The target is the thiamine biosynthesis protein ThiS from an unclassified Arthrobacter.

Target sequence: MSFTLNGQPRNTVSVSTLKHLITELTGRELTDAGQPIDKKQLGIAVAVNAELVPRTRWVEVTIQNGDDIEILTAVQGG

Starting antibody Fv, with heavy (HC) and light (LC) chains each numbered sequentially: VH: EVQLVQSGAEVKKPGASVKVSCKASGYTFTSSAIHWVRQAPGQGLEWMGRINPSDGRTNYAQKFQGRVTMTRDTSISTAYMELSRLRSDDTAVYYCARHSLRYWGQGTLVTVSS VL: QSVLTQPPSVSEAPRQRVTISCSGSSSNSEYYIVHWYQQLPGKAPKLLIYYIKPADAGVSDRFSGSKSGTSASLAISGLQSEDEADYYCAAGVSGNGTFVFGGGTKLTVL

Predicted structure:
């Protein structure tokens, strides 16, 4: 599988969904609604192919070859 | 350094076809979709379609469905856009772009005149 | 079909602030985010704002993006003559990596 994460190519991924990817990247366990189990604010949004994917959809969104995945850090006070 | 270098300007007659190339360097070619966008003189940007370089899957704008063909050759990291049955209103600069339109080629002027 | 509507032109004096609007026809999509491109004369477009954030560290903080409902705005503060360009909004649509552009806005700095 080949896709881009924040401009970096990824060639081998054992995960199949955005939820799994975000869990691997952050080390944070998430509910199927994309909420952190530890209740600390996650502070990110995720876009796939330039469209925002709400946290509630992360468990069902499958990563495809050629996807452009962008992790966006929330801007405080903005 | 990421670069998208396009083929040179072309002059075509109505009814002909044109094939524009876009050679990529500085990144893993198969990890990022290549898009094609055109701009007629004095007009806005118009999205034409995209190709997934890993498997060759395409999505075309409805306006170009049936006239456009996007292909790639992964061995030379090059994408191609072919537009058939050219009309004078296909005169435009044709751009390739990647990574959700973050990086753009220099553009290729295609002039269609009788 | 998705349509992004921009004013055809805006103008403002140097050192002032201008906003450029971008309105979509899709009123209920929370997935809808708008990106902004600058096109200097004779040049390829350049991504300025991805959603509401600068595309990279080289983008001046005089440029900012915002969203309210299906409307988005690009704001440019401290206007300079080199800001004279065409500005396009764009959005990813249909969830499959397709795009639509607004009609573009010509900015004149008077």
């Amino acid at each position: 599988m080949s896709f881009t994460l924040n401009g970096q190519p990824r060639n081998t991924v054992s995960v199949s969904t955005l939820k799994h990817l975000i869990t691997e990247l952050t080390g944070r366990e998430l509910t199927d609604a994309g909420q952190p189990i530890d209740k600390k604010q996650l502070g990110i949004a995720v876009a796939v192919n330039a469209e925002l994917v709400p946290r509630t959809r992360w468990v069902e969104v499958t990563i495809q070859n050629g996807d452009d995945i962008e992790i966006l850090t929330a801007v405080q006070g903005g | 350094e990421v670069q998208l270098v396009q083929s040179g300007a072309e002059v075509k007659k109505p009814g002909a076809s044109v094939k524009v190339s876009c050679k990529a360097s500085g990144y893993t070619f198969t990890s990022s979709a290549i898009h094609w966008v055109r701009q007629a003189p004095g007009q806005g940007l118009e999205w034409m379609g995209r190709i997934n370089p890993s498997d060759g899957r395409t999505n075309y704008a409805q306006k170009f469905q049936g006239r456009v063909t996007m292909t790639r050759d992964t061995s030379i990291s090059t994408a191609y856009m072919e537009l058939s049955r050219l009309r004078s209103d296909d005169t435009a600069v044709y751009y390739c772009a990647r990574h959700s339109l973050r990086y753009w080629g220099q553009g290729t002027l295609v002039t269609v005149s009788s | 079909q998705s349509v992004l509507t921009q004013p055809p032109s805006v103008s403002e004096a140097p050192r002032q602030r201008v906003t450029i609007s971008c309105s979509g026809s899709s009123s209920n999509s929370e997935y809808y985010i708008v990106h902004w491109y600058q096109q200097l004369p004779g040049k390829a477009p350049k991504l300025l704002i991805y959603y509401i954030k600068p595309a990279d560290a080289g983008v001046s903080d005089r440029f900012s993006g915002s969203k309210s409902g299906t409307s988005a705005s690009l704001a440019i503060s401290g206007l300079q003559s080199e800001d004279e360009a065409d500005y396009y909004c764009a959005a990813g649509v249909s969830g499959n990596g397709t795009f639509v552009f607004g009609g573009g806005t010509k900015l004149t700095v008077l």

All structures and binding outcomes here are computed predictions, not measurements.

Q: HC Ser54 grazes target Asn65, LC Tyr51 grazes target Leu72, and LC Gly97 just reaches target Asn49. What follows from HC S54A, LC Y51R and LC G97S together?

A: Predicted affinity falls sharply, and the starting design remains the running best. The variant cannot be placed reliably on the target, and no single change can be blamed.

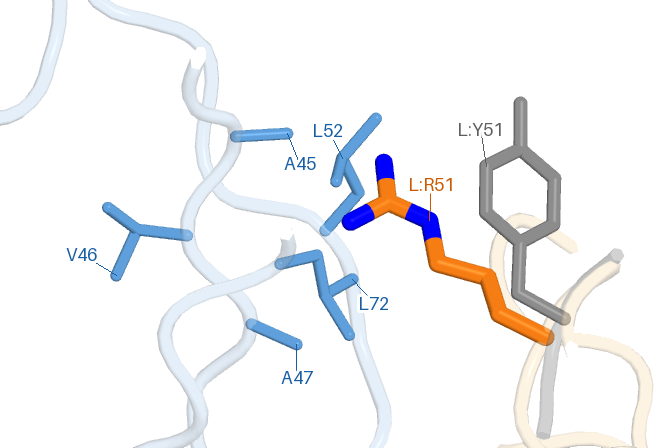
LC Y51R overlaid on the earlier pose near target Ala47, Leu52 and Leu72, with the old side chain gray, the new one orange and target residues blue. Here and below, any dashes link polar atoms that lie close in one sampled model; some don't hold up in repeat predictions, and the text doesn't count them.

Q: In CDR-H3, HC His99 rests against target Gly7 and Asp68. How does HC H99V fare?

A: It is predicted to bind worse. Its contacts are uncertain, but a short, nonpolar valine is probably a poor partner for an aspartate, which suits longer side chains that donate hydrogen bonds.

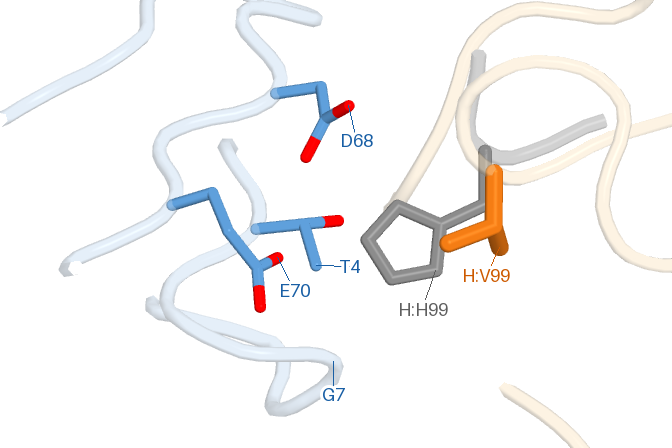
HC H99V overlaid on the earlier pose, with target Thr4, Gly7, Asp68 and Glu70.

Q: LC Gly97, in CDR-L3, has only a faint contact with target Asn49. What does LC G97Y do?

A: The modelled interaction gets weaker, and no dependable pose emerges. The ring may lack room, or the loop may need a backbone shape that glycine adopts most easily.

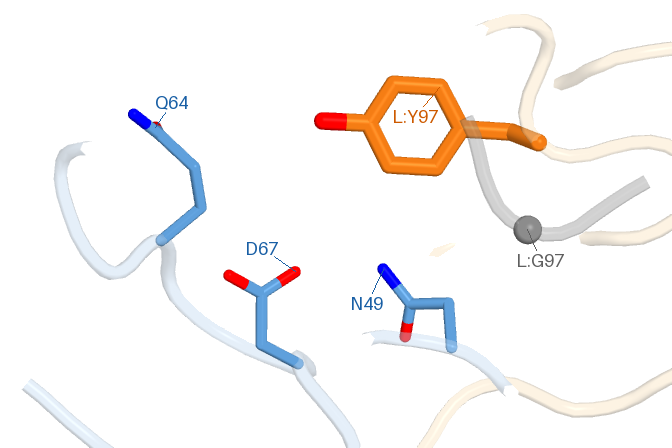
LC G97Y with target Asn49, Gln64 and Asp67.

Q: Another CDR-L3 glycine, LC Gly92, brushes the target loop at Asn49, Ala50 and Glu51. What about LC G92V?

A: Predicted binding is essentially unchanged, so the running best stays. The valine nestles against target Ala50 and Glu51. LC Tyr50 and Ser94 gain hydrogen bonds, and LC Lys53 forms a salt bridge with target Glu70. However, LC Tyr31 loses its backbone bond to target Leu52 and its contact with Arg57, while LC Ile33 leaves target Ala50. Gains and losses appear to cancel.

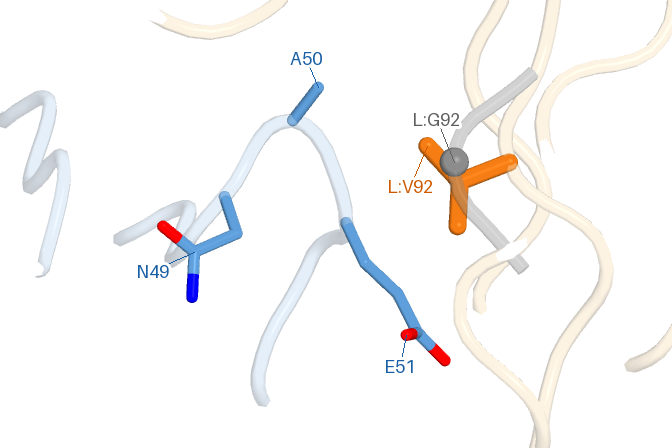
LC G92V with target Asn49, Ala50 and Glu51.

Q: The framework residue LC Tyr50 lies across target Ala47, Ala50, Glu70 and Leu72. What happens with LC Y50H?

A: This change is predicted to weaken binding greatly. The model offers no trustworthy new contacts, but the smaller, more polar histidine probably covers this largely hydrophobic patch less well.

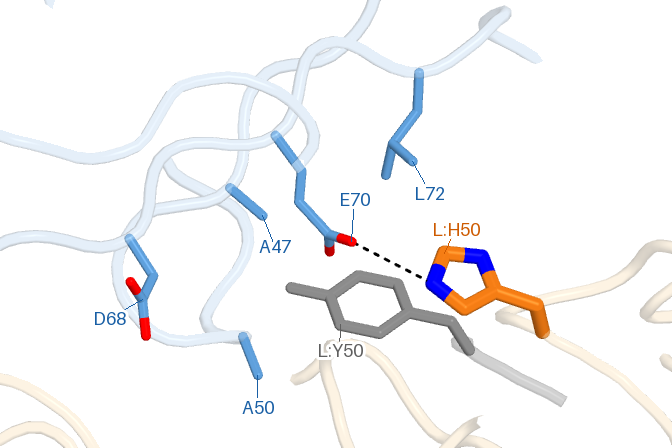
LC Y50H with target Ala47, Ala50, Glu70 and Leu72.

Q: HC Ser31 makes a backbone hydrogen bond to target Thr4 and touches Pro9. LC Ile33 sits against target Ala50, Glu51 and Leu52, while LC Gly92 skims target residues 49 to 51. How do HC S31M, LC I33M and LC G92R fare together?

A: The variant is predicted to bind much worse, and its placement is unresolved. Extra bulk may crowd the interface somewhere, but this trial cannot tell us which change matters.

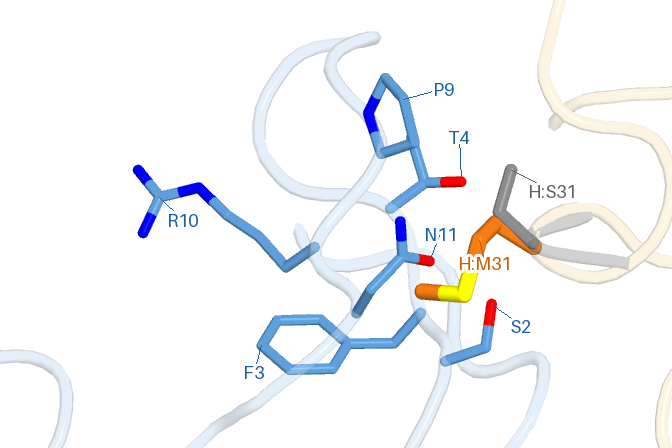
HC S31M overlaid on the earlier pose, with target Ser2, Phe3, Thr4 and Pro9.

Q: HC Arg102, in CDR-H3, forms a salt bridge with Glu70 on a target strand. What is the effect of HC R102N?

A: Predicted affinity falls steeply. No reliable structure shows the new contacts, but asparagine is shorter and neutral, so losing the charge pair is the likely cause.

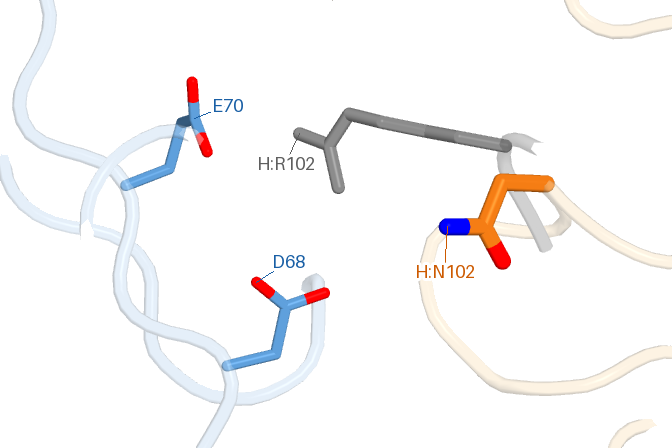
HC R102N with target Asp68 and Glu70.

Q: Back at LC Gly97, just within reach of target Asn49, what does LC G97N bring?

A: Predicted binding is reduced, and the pose is uncertain. Asparagine is smaller than tyrosine and can hydrogen bond, so the difficulty seems to go beyond a bulky ring.

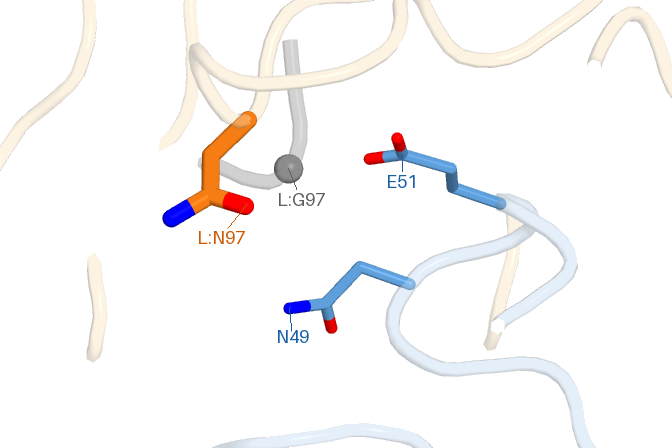
LC G97N with target Asn49 and Glu51.

Q: LC Ile33 contacts target residues 50 to 52, and LC Gly92 lightly meets 49 to 51. LC Lys53, in CDR-L2, hydrogen bonds to the backbone of target Thr73 and touches Val75. What comes of LC I33N, K53H and G92N?

A: The modelled interaction gets far weaker, with no credible arrangement of the complex. Placing polar amides near target Ala50 may be costly, as may shortening the lysine, but these effects cannot be separated here.

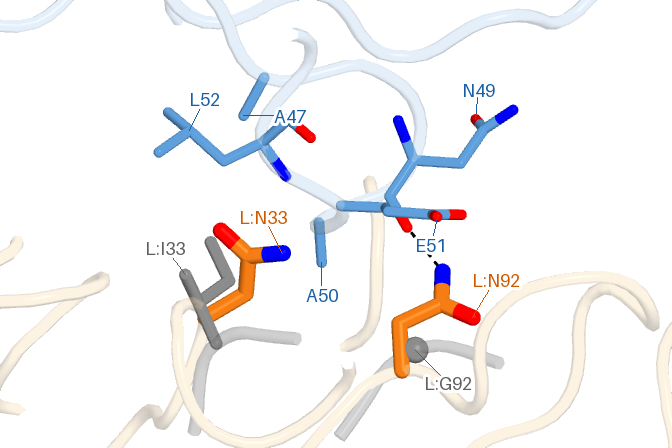
LC I33N and G92N with target Ala47, Asn49, Ala50, Glu51 and Leu52.

Q: What if LC Gly97, with its slight touch on target Asn49, takes the change G97H?

A: Histidine is predicted to weaken binding, and the model cannot settle on a pose. Three different side chains have each done so alone, suggesting that glycine matters for loop shape or clearance.

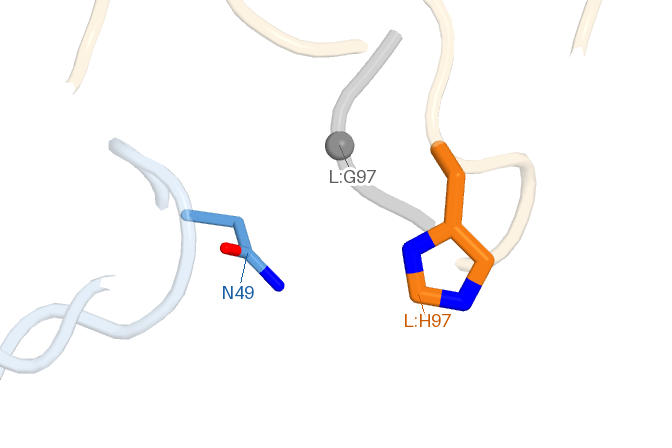
LC G97H overlaid on the earlier pose, with target Asn49.

Q: LC Tyr51, in CDR-L2, makes only glancing contact with target Leu72. How does LC Y51V turn out?

A: Predicted affinity falls, and the new contacts cannot be read reliably. So small an original contact does not explain the result, though the ring might support neighbouring binder residues.

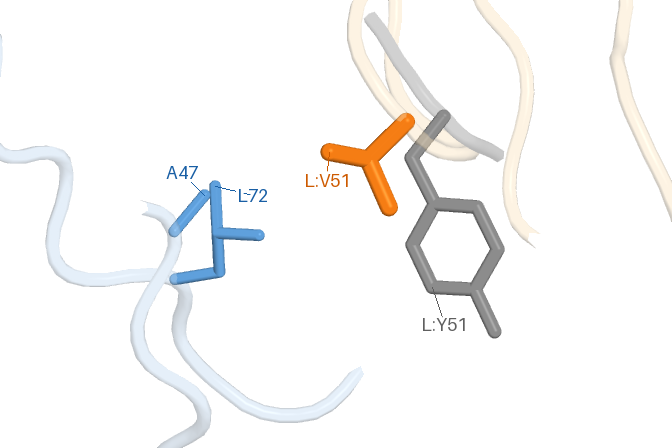
LC Y51V with target Ala47 and Leu72.

Q: LC Gly95, in CDR-L3, hydrogen bonds through its backbone to target Glu51. What does LC G95I do?

A: Predicted affinity stays about level, and the change is not kept. Isoleucine retains the backbone bond, adds another to target Asn49 and touches Val61. Meanwhile LC Tyr31 loses its links to target Leu52 and Arg57, and LC Tyr50 leaves target Ala47. As with G92V, new contacts in CDR-L3 seem offset by losses elsewhere.

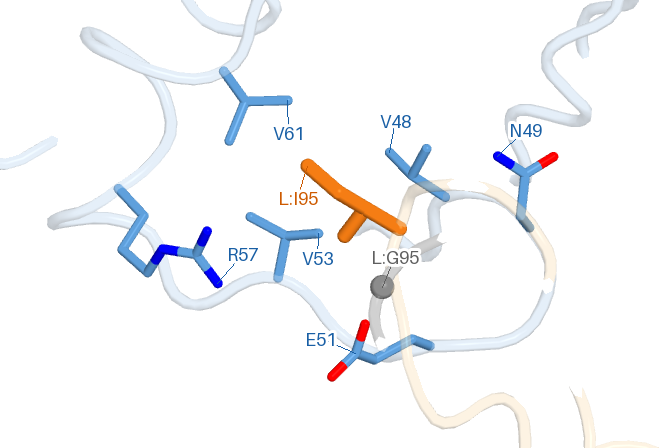
LC G95I with target Asn49, Glu51, Arg57 and Val61.

Q: LC Ile33, in CDR-L1, lies against target Ala50, Glu51 and Leu52. What happens with LC I33M alone?

A: Predicted binding is improved, and this becomes the running best. Methionine keeps all three contacts and reaches target Ala47, which LC Tyr50 gives up. Its longer, unbranched chain probably follows this hydrophobic surface more closely. This also suggests that the earlier combination containing I33M suffered from its other changes.

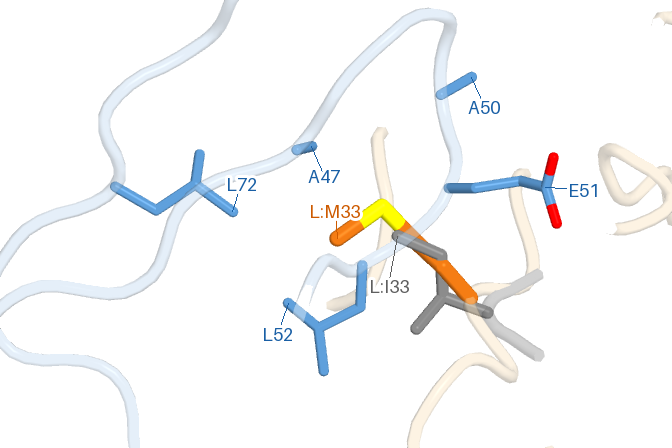
LC I33M with target Ala47, Ala50, Glu51, Leu52 and Leu72.

Q: LC His35 and LC Phe99 both touch target Ala50, and the histidine also hydrogen bonds to its backbone. LC Gly92 grazes target Ala50 and Glu51. With LC Met33 in place, how do LC H35Y, G92N and F99V fare?

A: Predicted binding is greatly reduced, and no convincing pose is found. All three changes surround one small target residue, so the fit there may be disturbed, though their shares are unknown.

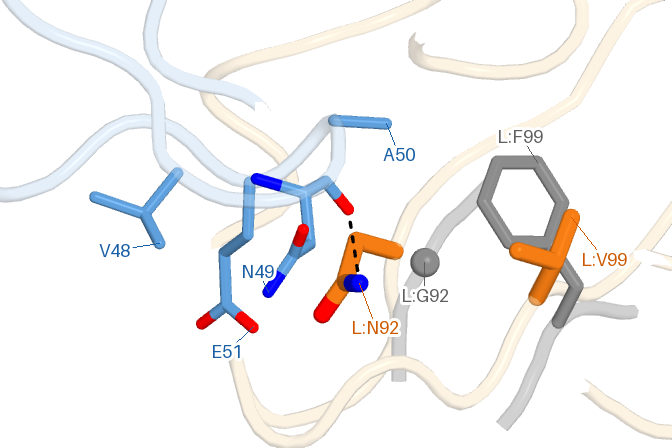
LC G92N and F99V with target Val48, Asn49, Ala50 and Glu51.

Q: What about LC G92N by itself, replacing the glycine that skims target Ala50 and Glu51?

A: The modelled interaction gets much weaker, again without a reliable pose. This change alone could account for the previous trial, leaving H35Y and F99V unjudged. Valine was tolerated here, albeit before I33M, so the problem may be burying an amide without hydrogen bond partners, more than size.

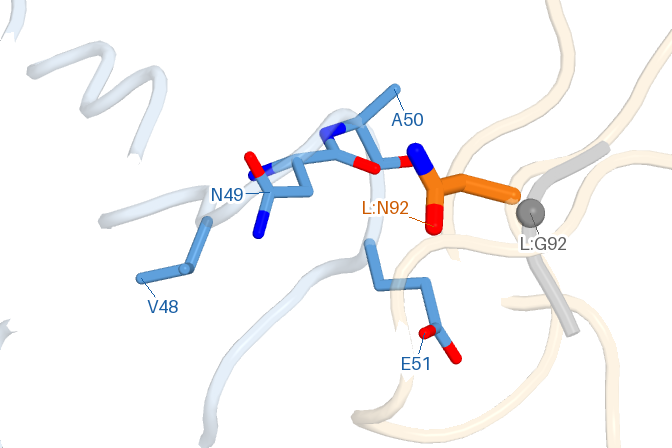
LC G92N overlaid on the earlier pose, with target Asn49, Ala50 and Glu51.

Q: In the running best, HC Ser31 of CDR-H1 touches target Phe3 and makes a backbone hydrogen bond to Thr4. What follows from HC S31N?

A: The variant is predicted to bind about as well, so the serine stays. Asparagine trades those contacts for a hydrogen bond to target Ser2. HC His99 gains a hydrogen bond to target Thr4 but loses packing against Thr4 and Gly7, and LC Met33 reaches target Leu72. The exchange appears roughly even.

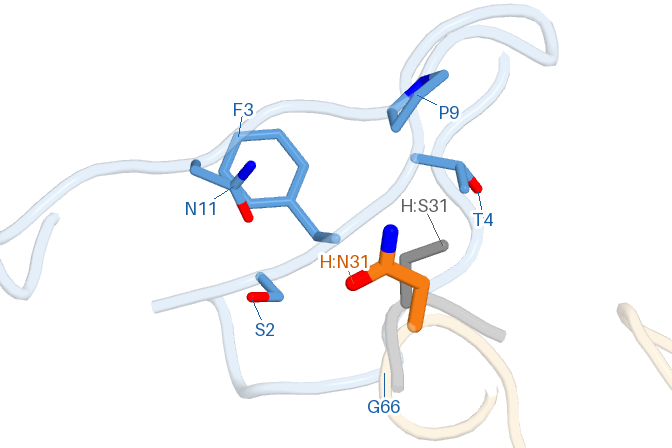
HC S31N with target Ser2, Phe3, Thr4 and Pro9.

Q: HC Ala33 grazes target Gly66, and HC Asn52, in CDR-H2, hydrogen bonds to the backbone of target Asn65. LC Tyr31, in CDR-L1, shares a backbone hydrogen bond with target Leu52 and leans on Pro54. What do HC A33S, HC N52I and LC Y31R do together?

A: Predicted affinity rises, and all three enter the running best. HC Ser33 still only grazes target Gly66. HC Ile52 rests against target Asn65, which gains a hydrogen bond from HC Asp55. LC Arg31 keeps the backbone bond and forms a salt bridge with target Glu51, although it lies near the like-charged target Arg57. Elsewhere, HC Ser31 meets target Pro9, while HC His99 leaves target Thr4 and LC Tyr50 leaves target Glu70. The salt bridge plausibly helps, but no change is isolated.

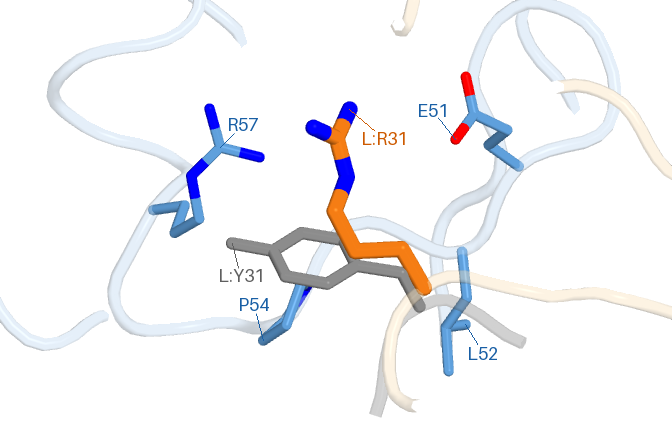
LC Y31R with target Glu51, Leu52, Pro54 and Arg57.

Q: HC His99 now touches target Asp68 and hydrogen bonds to it. What is the effect of HC H99R?

A: It is predicted to strengthen binding and joins the running best. Arginine lies against target Thr4 and Asp68 and forms salt bridges with both Asp68 and Glu70. Reach and positive charge probably suit this acidic pair, consistent with the weaker prediction for valine.

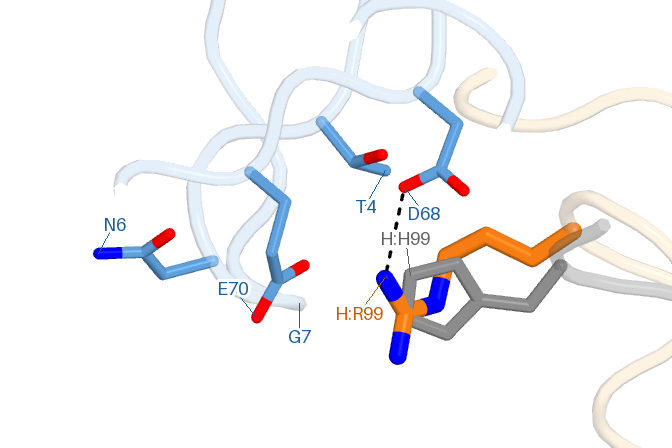
HC H99R with target Thr4, Asp68 and Glu70.

The overall best design carries HC A33S, N52I and H99R with LC Y31R and I33M. It is predicted to bind far better than the start, with moderate confidence in the modelled interface.

Final sequence: VH: EVQLVQSGAEVKKPGASVKVSCKASGYTFTSSSIHWVRQAPGQGLEWMGRIIPSDGRTNYAQKFQGRVTMTRDTSISTAYMELSRLRSDDTAVYYCARRSLRYWGQGTLVTVSS VL: QSVLTQPPSVSEAPRQRVTISCSGSSSNSERYMVHWYQQLPGKAPKLLIYYIKPADAGVSDRFSGSKSGTSASLAISGLQSEDEADYYCAAGVSGNGTFVFGGGTKLTVL

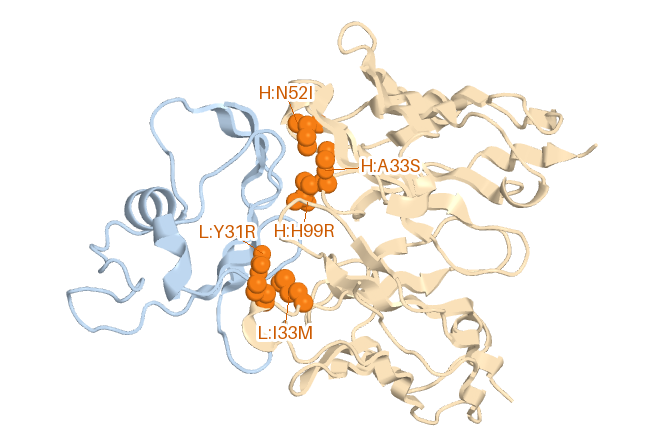
The whole final complex, with the target pale blue, the binder pale orange and side chains that differ from the start as orange spheres.

So what does this target want from a binder? The predictions favor long, positive side chains facing target Asp68 and Glu70. HC Arg99 and Arg102 each pair with both, and HC Ser100 adds a hydrogen bond to Asp68.

They also favor hydrophobic cover over target Ala47, Ala50 and Leu52, shared among a flexible LC Met33 and the aromatic LC Tyr50, Tyr51 and Phe99. Hydrogen bonds run along the same target loop, from LC His35 to the Ala50 backbone, from the LC Ser94 and Gly95 backbones to Glu51, and from the LC Arg31 backbone to Leu52. Arginine at LC 31 and isoleucine at HC 52 are supported only in combination with each other and HC Ser33.

The predictions argue against short, neutral residues at HC 99 and 102, smaller replacements for LC Tyr50 and Tyr51, asparagine at LC 92, and replacing LC Gly97. Valine at LC 92, isoleucine at LC 95 and asparagine at HC 31 are tolerated, but their new contacts come with losses and bring no predicted gain.